# Side-chain substitutions in a minibinder against a CopG domain protein

The target is Ribbon-helix-helix protein CopG domain-containing protein.

Target sequence: MSRKTIRLEDPLVEVKIKNICREKGLSENKLINLILEKSLLHDAFKTREEEIESILINVVTSNNKLIEVIEKQTDVLNDYTKQLNKILGE

Starting binder sequence: NLVDMKGMSPKAQRITRRLERKEHRQNRRIRRMLLQDRMLLQAGAAYKAGDNARAKAIIKEVMAMPDD

Structure prediction before any mutation:
Amino acid sequence: MSRKTIRLEDPLVEVKIKNICREKGLSENKLINLILEKSLLHDAFKTREEEIESILINVVTSNNKLIEVIEKQTDVLNDYTKQLNKILGE
Amino acid sequence: NLVDMKGMSPKAQRITRRLERKEHRQNRRIRRMLLQDRMLLQAGAAYKAGDNARAKAIIKEVMAMPDD
């Protein structure tokens, strides 16, 4: 682990960093490291658009699995209901 | 509208709206299925309690639910 000191030479860059940190709830150190990783190591720093899409895809996928579980429960309950309907007559 | 789309590209907004509509349809389906399952469980409980009239009434209601 090493510590580096940098001087931001463009005030617009400093303003942008502060705005992104505020928006995403990140420290400046964390944001700078994520930018360096994305630029130099091809590690994915997801854009805001990609993050939103990923969350929605995960919700939709989880809902599909929940639907499958509920369908199995409904099948069992429907079989039980058929038996009840015969016992109760009509 | 679950997601604030300000500042998103038009393509990203279109994809997000499509996913939101799909999620909304899934939620309606899940709510309907859970209601049906709860009613079937109530019918079983009524039968175990000896309340056959209530069990029959609940089964009729479930069979009449507009799913088809």
């Amino acid at each position: 682990m090493s510590r580096k000191t940098i001087r931001l030479e463009d005030p617009l860059v400093e303003v942008k960093i502060k705005n992104i940190c505020r928006e995403k709830g990140l420290s400046e150190n964390k944001l700078i490291n994520l930018i360096l990783e994305k630029s130099l190591l091809h590690d994915a720093f997801k854009t805001r658009e990609e993050e939103i899409e990923s969350i929605l895809i995960n919700v939709v996928t989880s809902n599909n699995k929940l639907i499958e579980v509920i369908e199995k429960q409904t099948d069992v309950l429907n079989d039980y209901t058929k038996q009840l309907n015969k016992i109760l007559g009509e | 509208n679950l997601v604030d789309m300000k500042g998103m590209s038009p393509k990203a907004q279109r994809i997000t709206r499509r996913l939101e509509r799909k999620e909304h349809r899934q939620n309606r389906r899940i709510r309907r299925m859970l209601l049906q399952d709860r009613m079937l469980l109530q019918a079983g409980a009524a039968y175990k309690a000896g309340d056959n009239a209530r069990a029959k009434a609940i089964i009729k209601e479930v069979m009449a639910m507009p799913d088809d």

All structures and all effects of sequence changes described here are computed predictions, not measurements.

## 1. D37A and I59Y

The binder substitutions D37A, in helix 1, and I59Y, in helix 2, are together predicted to impair binding. One removes a carboxylate and the other adds an aromatic ring. Neither this mutant nor the start can be placed reliably on the target, so contacts offer no explanation. The start remains the running best.

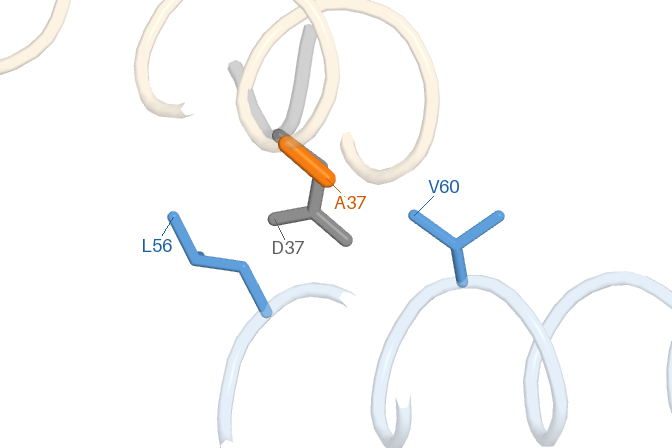
D37A near target L56 and V60, with the old binder overlaid on the new pose, the old side chain gray, the new one orange and target residues blue. Dashes in these pictures mark polar contacts in a single prediction; the text counts only contacts that most of the models share.

## 2. Q26Y and N52V

Pairing Q26Y in helix 1 with N52V in helix 2 impairs predicted binding. Two polar amides become more hydrophobic side chains, but the binder's placement is still uncertain, and neither substitution can be singled out.

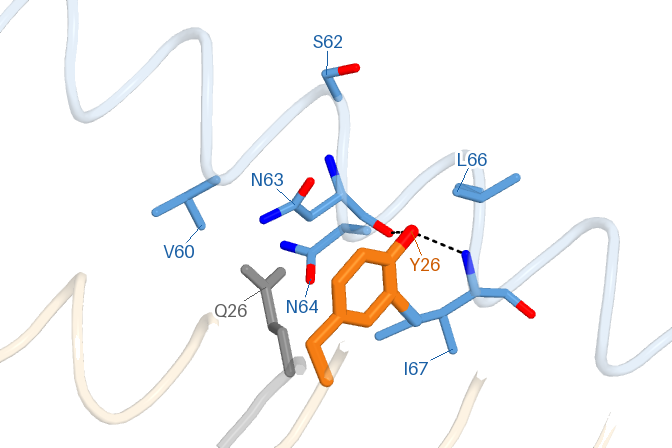
Q26Y with target V60, S62, N63, N64, L66 and I67.

## 3. I59V

On its own, I59V is predicted to impair binding. Valine keeps isoleucine's branching with one carbon fewer. Without a dependable structure of either complex, the cause stays open.

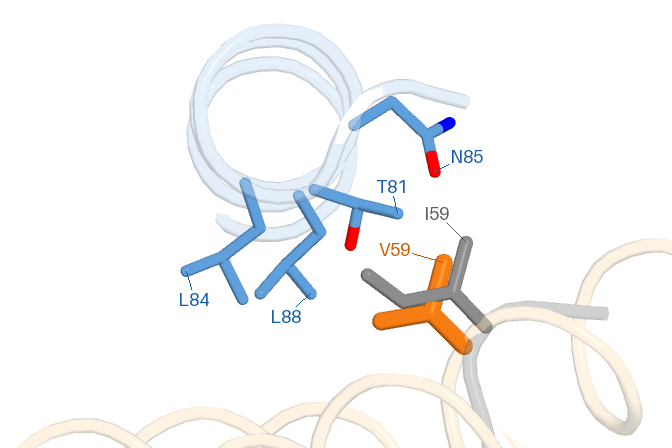
I59V with target T81, L84, N85 and L88.

## 4. E23I and M33L

E23I and M33L, both in helix 1, are predicted to improve binding greatly. The binder now takes a well-defined position: its I23 rests against target L56, V59 and V60, and its L33 against target I70 and T74.

A glutamate would be costly to bury among leucine and valines, so isoleucine plausibly suits that patch much better. Leucine at 33 stays hydrophobic while being less flexible than methionine. Their separate contributions are unknown, and both are carried forward in the new running best.

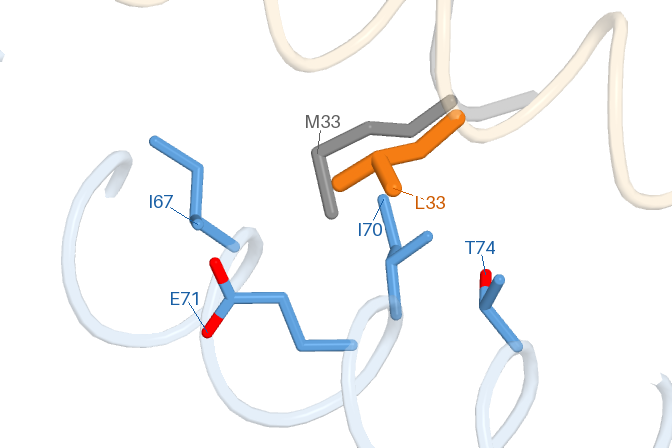
M33L with target I67, I70, E71 and T74.

## 5. A55G

In helix 2, A55G severely impairs predicted binding. The alanine only grazes target L88, yet with glycine the binder has no reliable placement. So slight a contact hardly explains the loss. Glycine's flexibility may instead destabilize the helix.

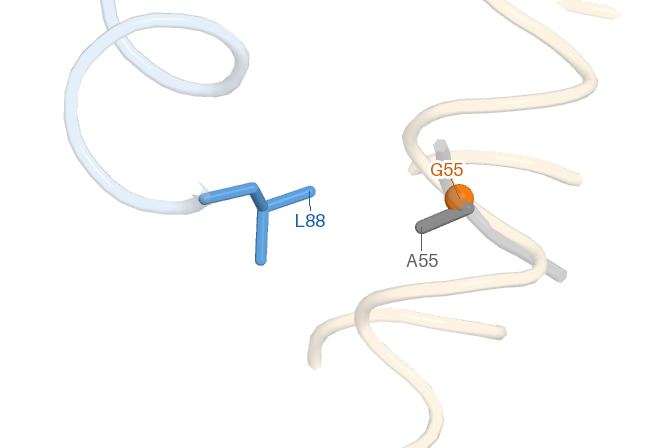
A55G beside target L88, with the mutant overlaid on the earlier design's pose.

## 6. L40R

The helix 1 substitution L40R is predicted to improve binding. Leucine lies against target L77, N78 and T81, and arginine keeps L77 and N78. Binder L33 and Q36 also lose contact with target T74, and Q36 loses its hydrogen bond to target N78.

These losses do not explain the gain. Possibly arginine's long stem preserves enough packing while its charged tip stays in water. The running best now carries E23I, M33L and L40R.

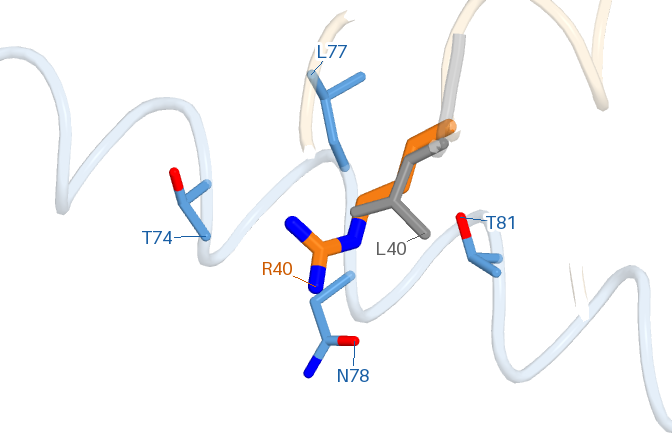
L40R with target T74, L77, N78 and T81.

## 7. D37N

Predicted binding is essentially unchanged by D37N. The binder's aspartate hydrogen-bonds to target Q73 and T74 and sits against T74 and L77. Asparagine, similar in shape, keeps all but the Q73 bond, suggesting that neither this bond nor the charge is essential. The running best retains D37.

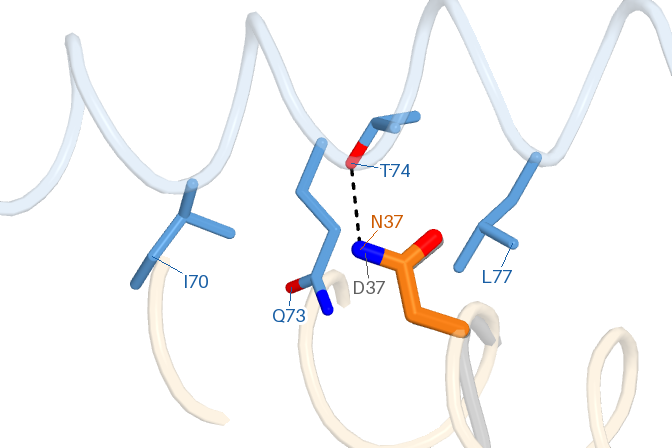
D37N with target I70, Q73, T74 and L77.

## 8. R29E

Reversing a helix 1 charge with R29E is predicted to impair binding sharply. Arginine forms a salt bridge with target E71, whereas glutamate contacts target V69 instead. Replacing attraction with repulsion probably disfavors the original arrangement.

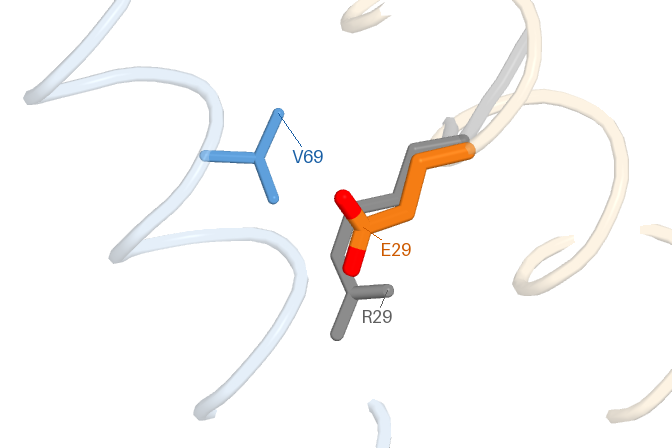
R29E near target V69, with the old binder overlaid on the new pose.

## 9. D37N and M63K

Combining D37N with M63K in helix 2 leaves predicted binding about level. Binder N37 again lacks the bond to target Q73. Where methionine leans on target K82, lysine only brushes target N85. Elsewhere, binder K6 gains a backbone hydrogen bond to target R48, and binder R40 reaches target T81. The methionine contact seems either dispensable or compensated, and neither substitution is kept.

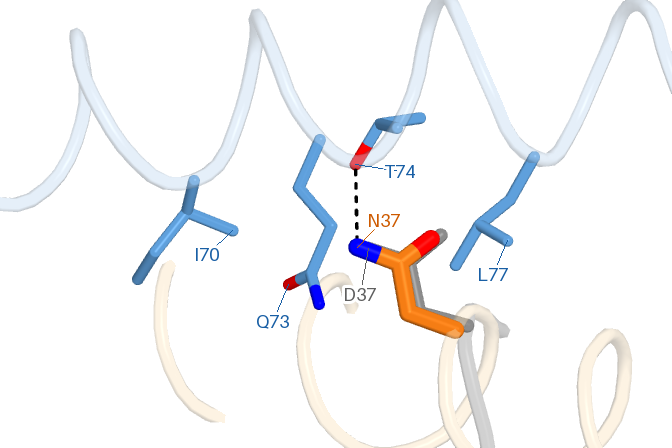
D37N in this double mutant, with target I70, Q73, T74 and L77.

## 10. N52V

N52V makes no appreciable difference to predicted binding. Valine touches target L88 more lightly than asparagine does, and binder Y47 loses target I87, while the backbone bond between binder K6 and target R48 appears. Extra hydrophobicity brings no closer packing here, and N52 stays.

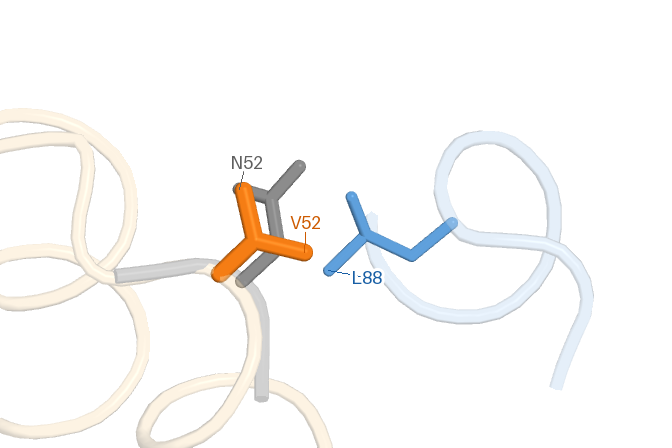
N52V beside target L88.

## 11. D37N and V62I

With D37N and the helix 2 substitution V62I, predicted binding holds steady. Binder N37 keeps its bond to target T74 but not Q73, and binder K6 again bonds to target R48. V62 has only a glancing contact with target T81, and I62 has no consistent partner, so this position appears peripheral. The running best is unchanged.

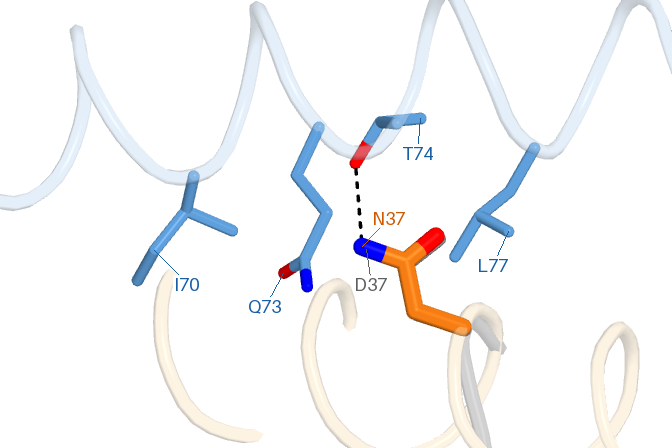
D37N shown among target I70, Q73, T74 and L77.

## 12. V3F and M63L

V3F, in the binder's N-terminal loop, and M63L are jointly predicted to impair binding. Phenylalanine keeps valine's contacts with target I52 and L56 and adds I55. Position 63 moves from target K82 to N85, and binder E20 comes against target L56.

The added contacts do not account for the decline. The ring may fit awkwardly, or a glutamate beside leucine may be unfavorable, but the two substitutions' effects cannot be separated.

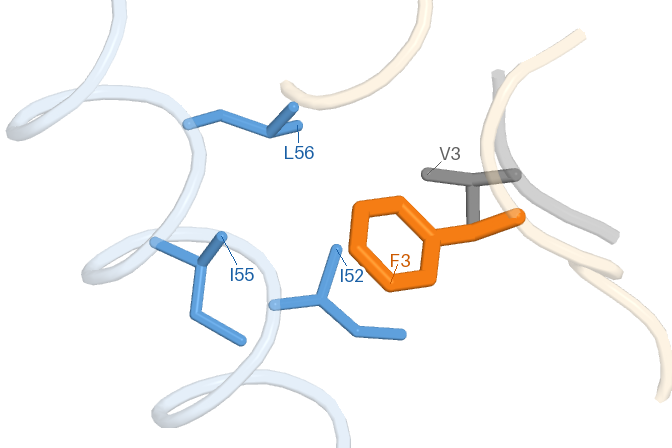
V3F with target I52, I55 and L56.

## 13. G44A

G44A in helix 1 is predicted to leave binding much the same. Glycine skims target Y80 and L84, while alanine settles against Y80 alone. Binder L33 also reaches target T74, and binder R40 target T81. There seems to be room for a methyl group but little benefit, and it is not carried forward.

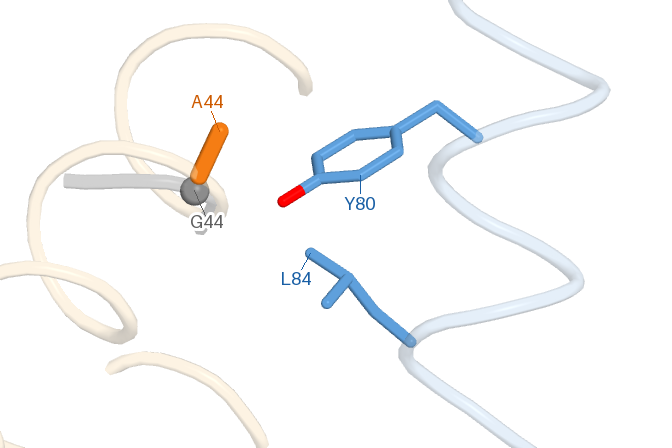
G44A with target Y80 and L84.

## 14. L33E

L33E strongly impairs predicted binding. Glutamate still lies against target I70, as leucine does, but brings a negative charge close to target E71. Binder R40 loses target N78, although binder N27 gains a hydrogen bond to target N63. Repulsion and the cost of partly burying a carboxylate probably outweigh that bond.

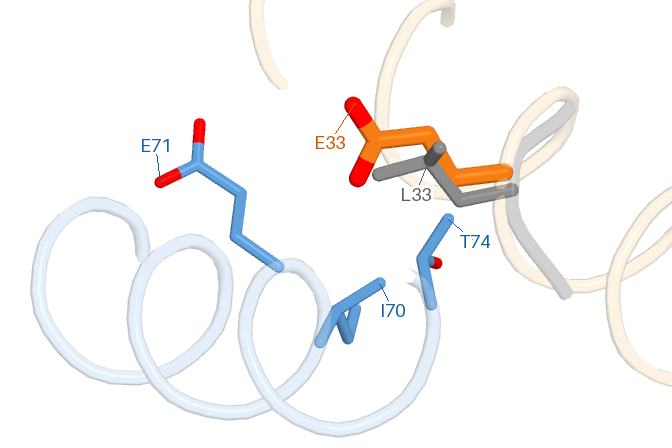
L33E with target I70, E71 and T74.

## 15. R29L and K56L

Introducing leucines through R29L and, in helix 2, K56L is predicted to impair binding. Position 29 trades its salt bridge with target E71 for a nonpolar contact with target I67. Position 56 stays against target L88 but no longer hydrogen-bonds to its backbone, and binder Y47 loses target I87. Either lost polar interaction could matter, since leucine's side chain can supply neither.

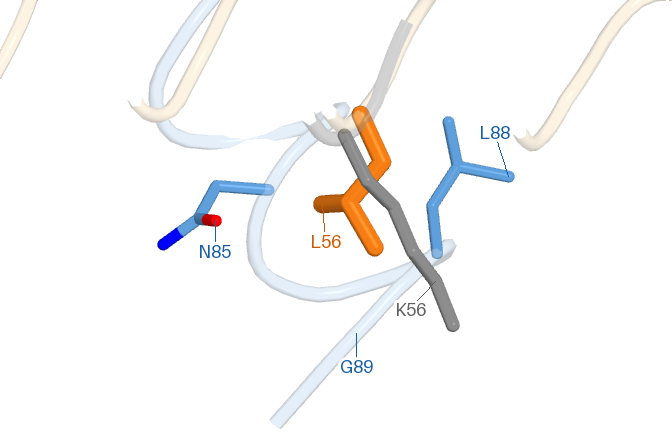
K56L with target N85, L88 and G89.

## 16. L19Y and D37P

For L19Y and D37P, both in helix 1, the prediction is greatly impaired binding. In the running best, L19 meets target L56 and I57, and D37 bonds to target Q73 and T74. The mutant cannot be positioned with any certainty. Proline may break the helix, and tyrosine may crowd the hydrophobic patch, but neither is tested alone.

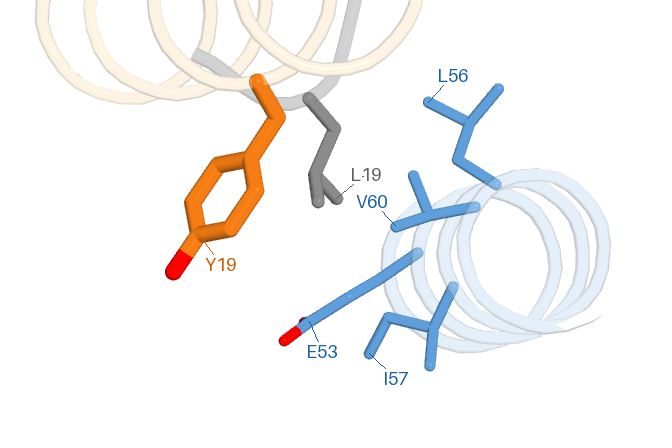
L19Y near target E53, L56, I57 and V60, with the mutant overlaid on the earlier design's pose.

## What the predictions favor

The best design overall is mutant 6, carrying E23I, M33L and L40R, with predicted binding far better than that of the start.

Final binder sequence: NLVDMKGMSPKAQRITRRLERKIHRQNRRIRRLLLQDRMRLQAGAAYKAGDNARAKAIIKEVMAMPDD

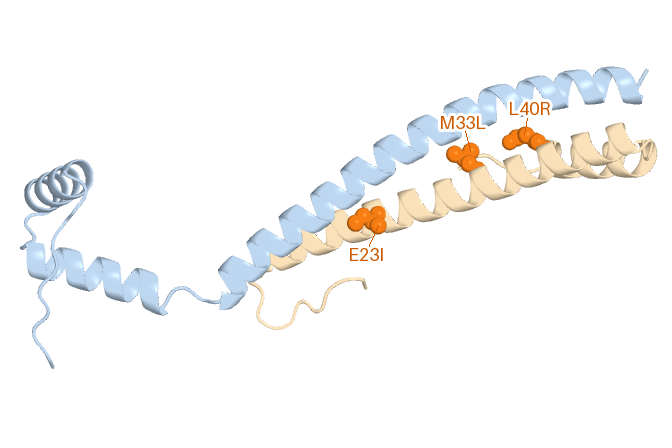
The final complex, with the target pale blue, the binder pale orange and side chains that differ from the start as orange spheres.

The predictions favor a long binder helix that lays hydrophobic side chains along the target's helical surface. Binder L19 and I23 cover the patch from target L56 to V60, while binder I30, L33 and L34 gather around target I70. Farther along, binder L41 meets target L77, and binder Y47 and I59 cover the region around target L84.

Polar side chains complete the interface. Binder Q26 hydrogen-bonds to target N63 and N64, and binder K56 to the backbone of target L88. Position 29 favors a positive charge facing target E71, position 37 accepts aspartate or asparagine bonding to target T74, and position 40 favors arginine over leucine.

The clearest things to avoid are negative charge at binder positions 29 and 33, near target E71, and glycine at 55. Proline at 37 and aromatic rings at 3 or 19 are also suspect, though the evidence comes only from paired substitutions.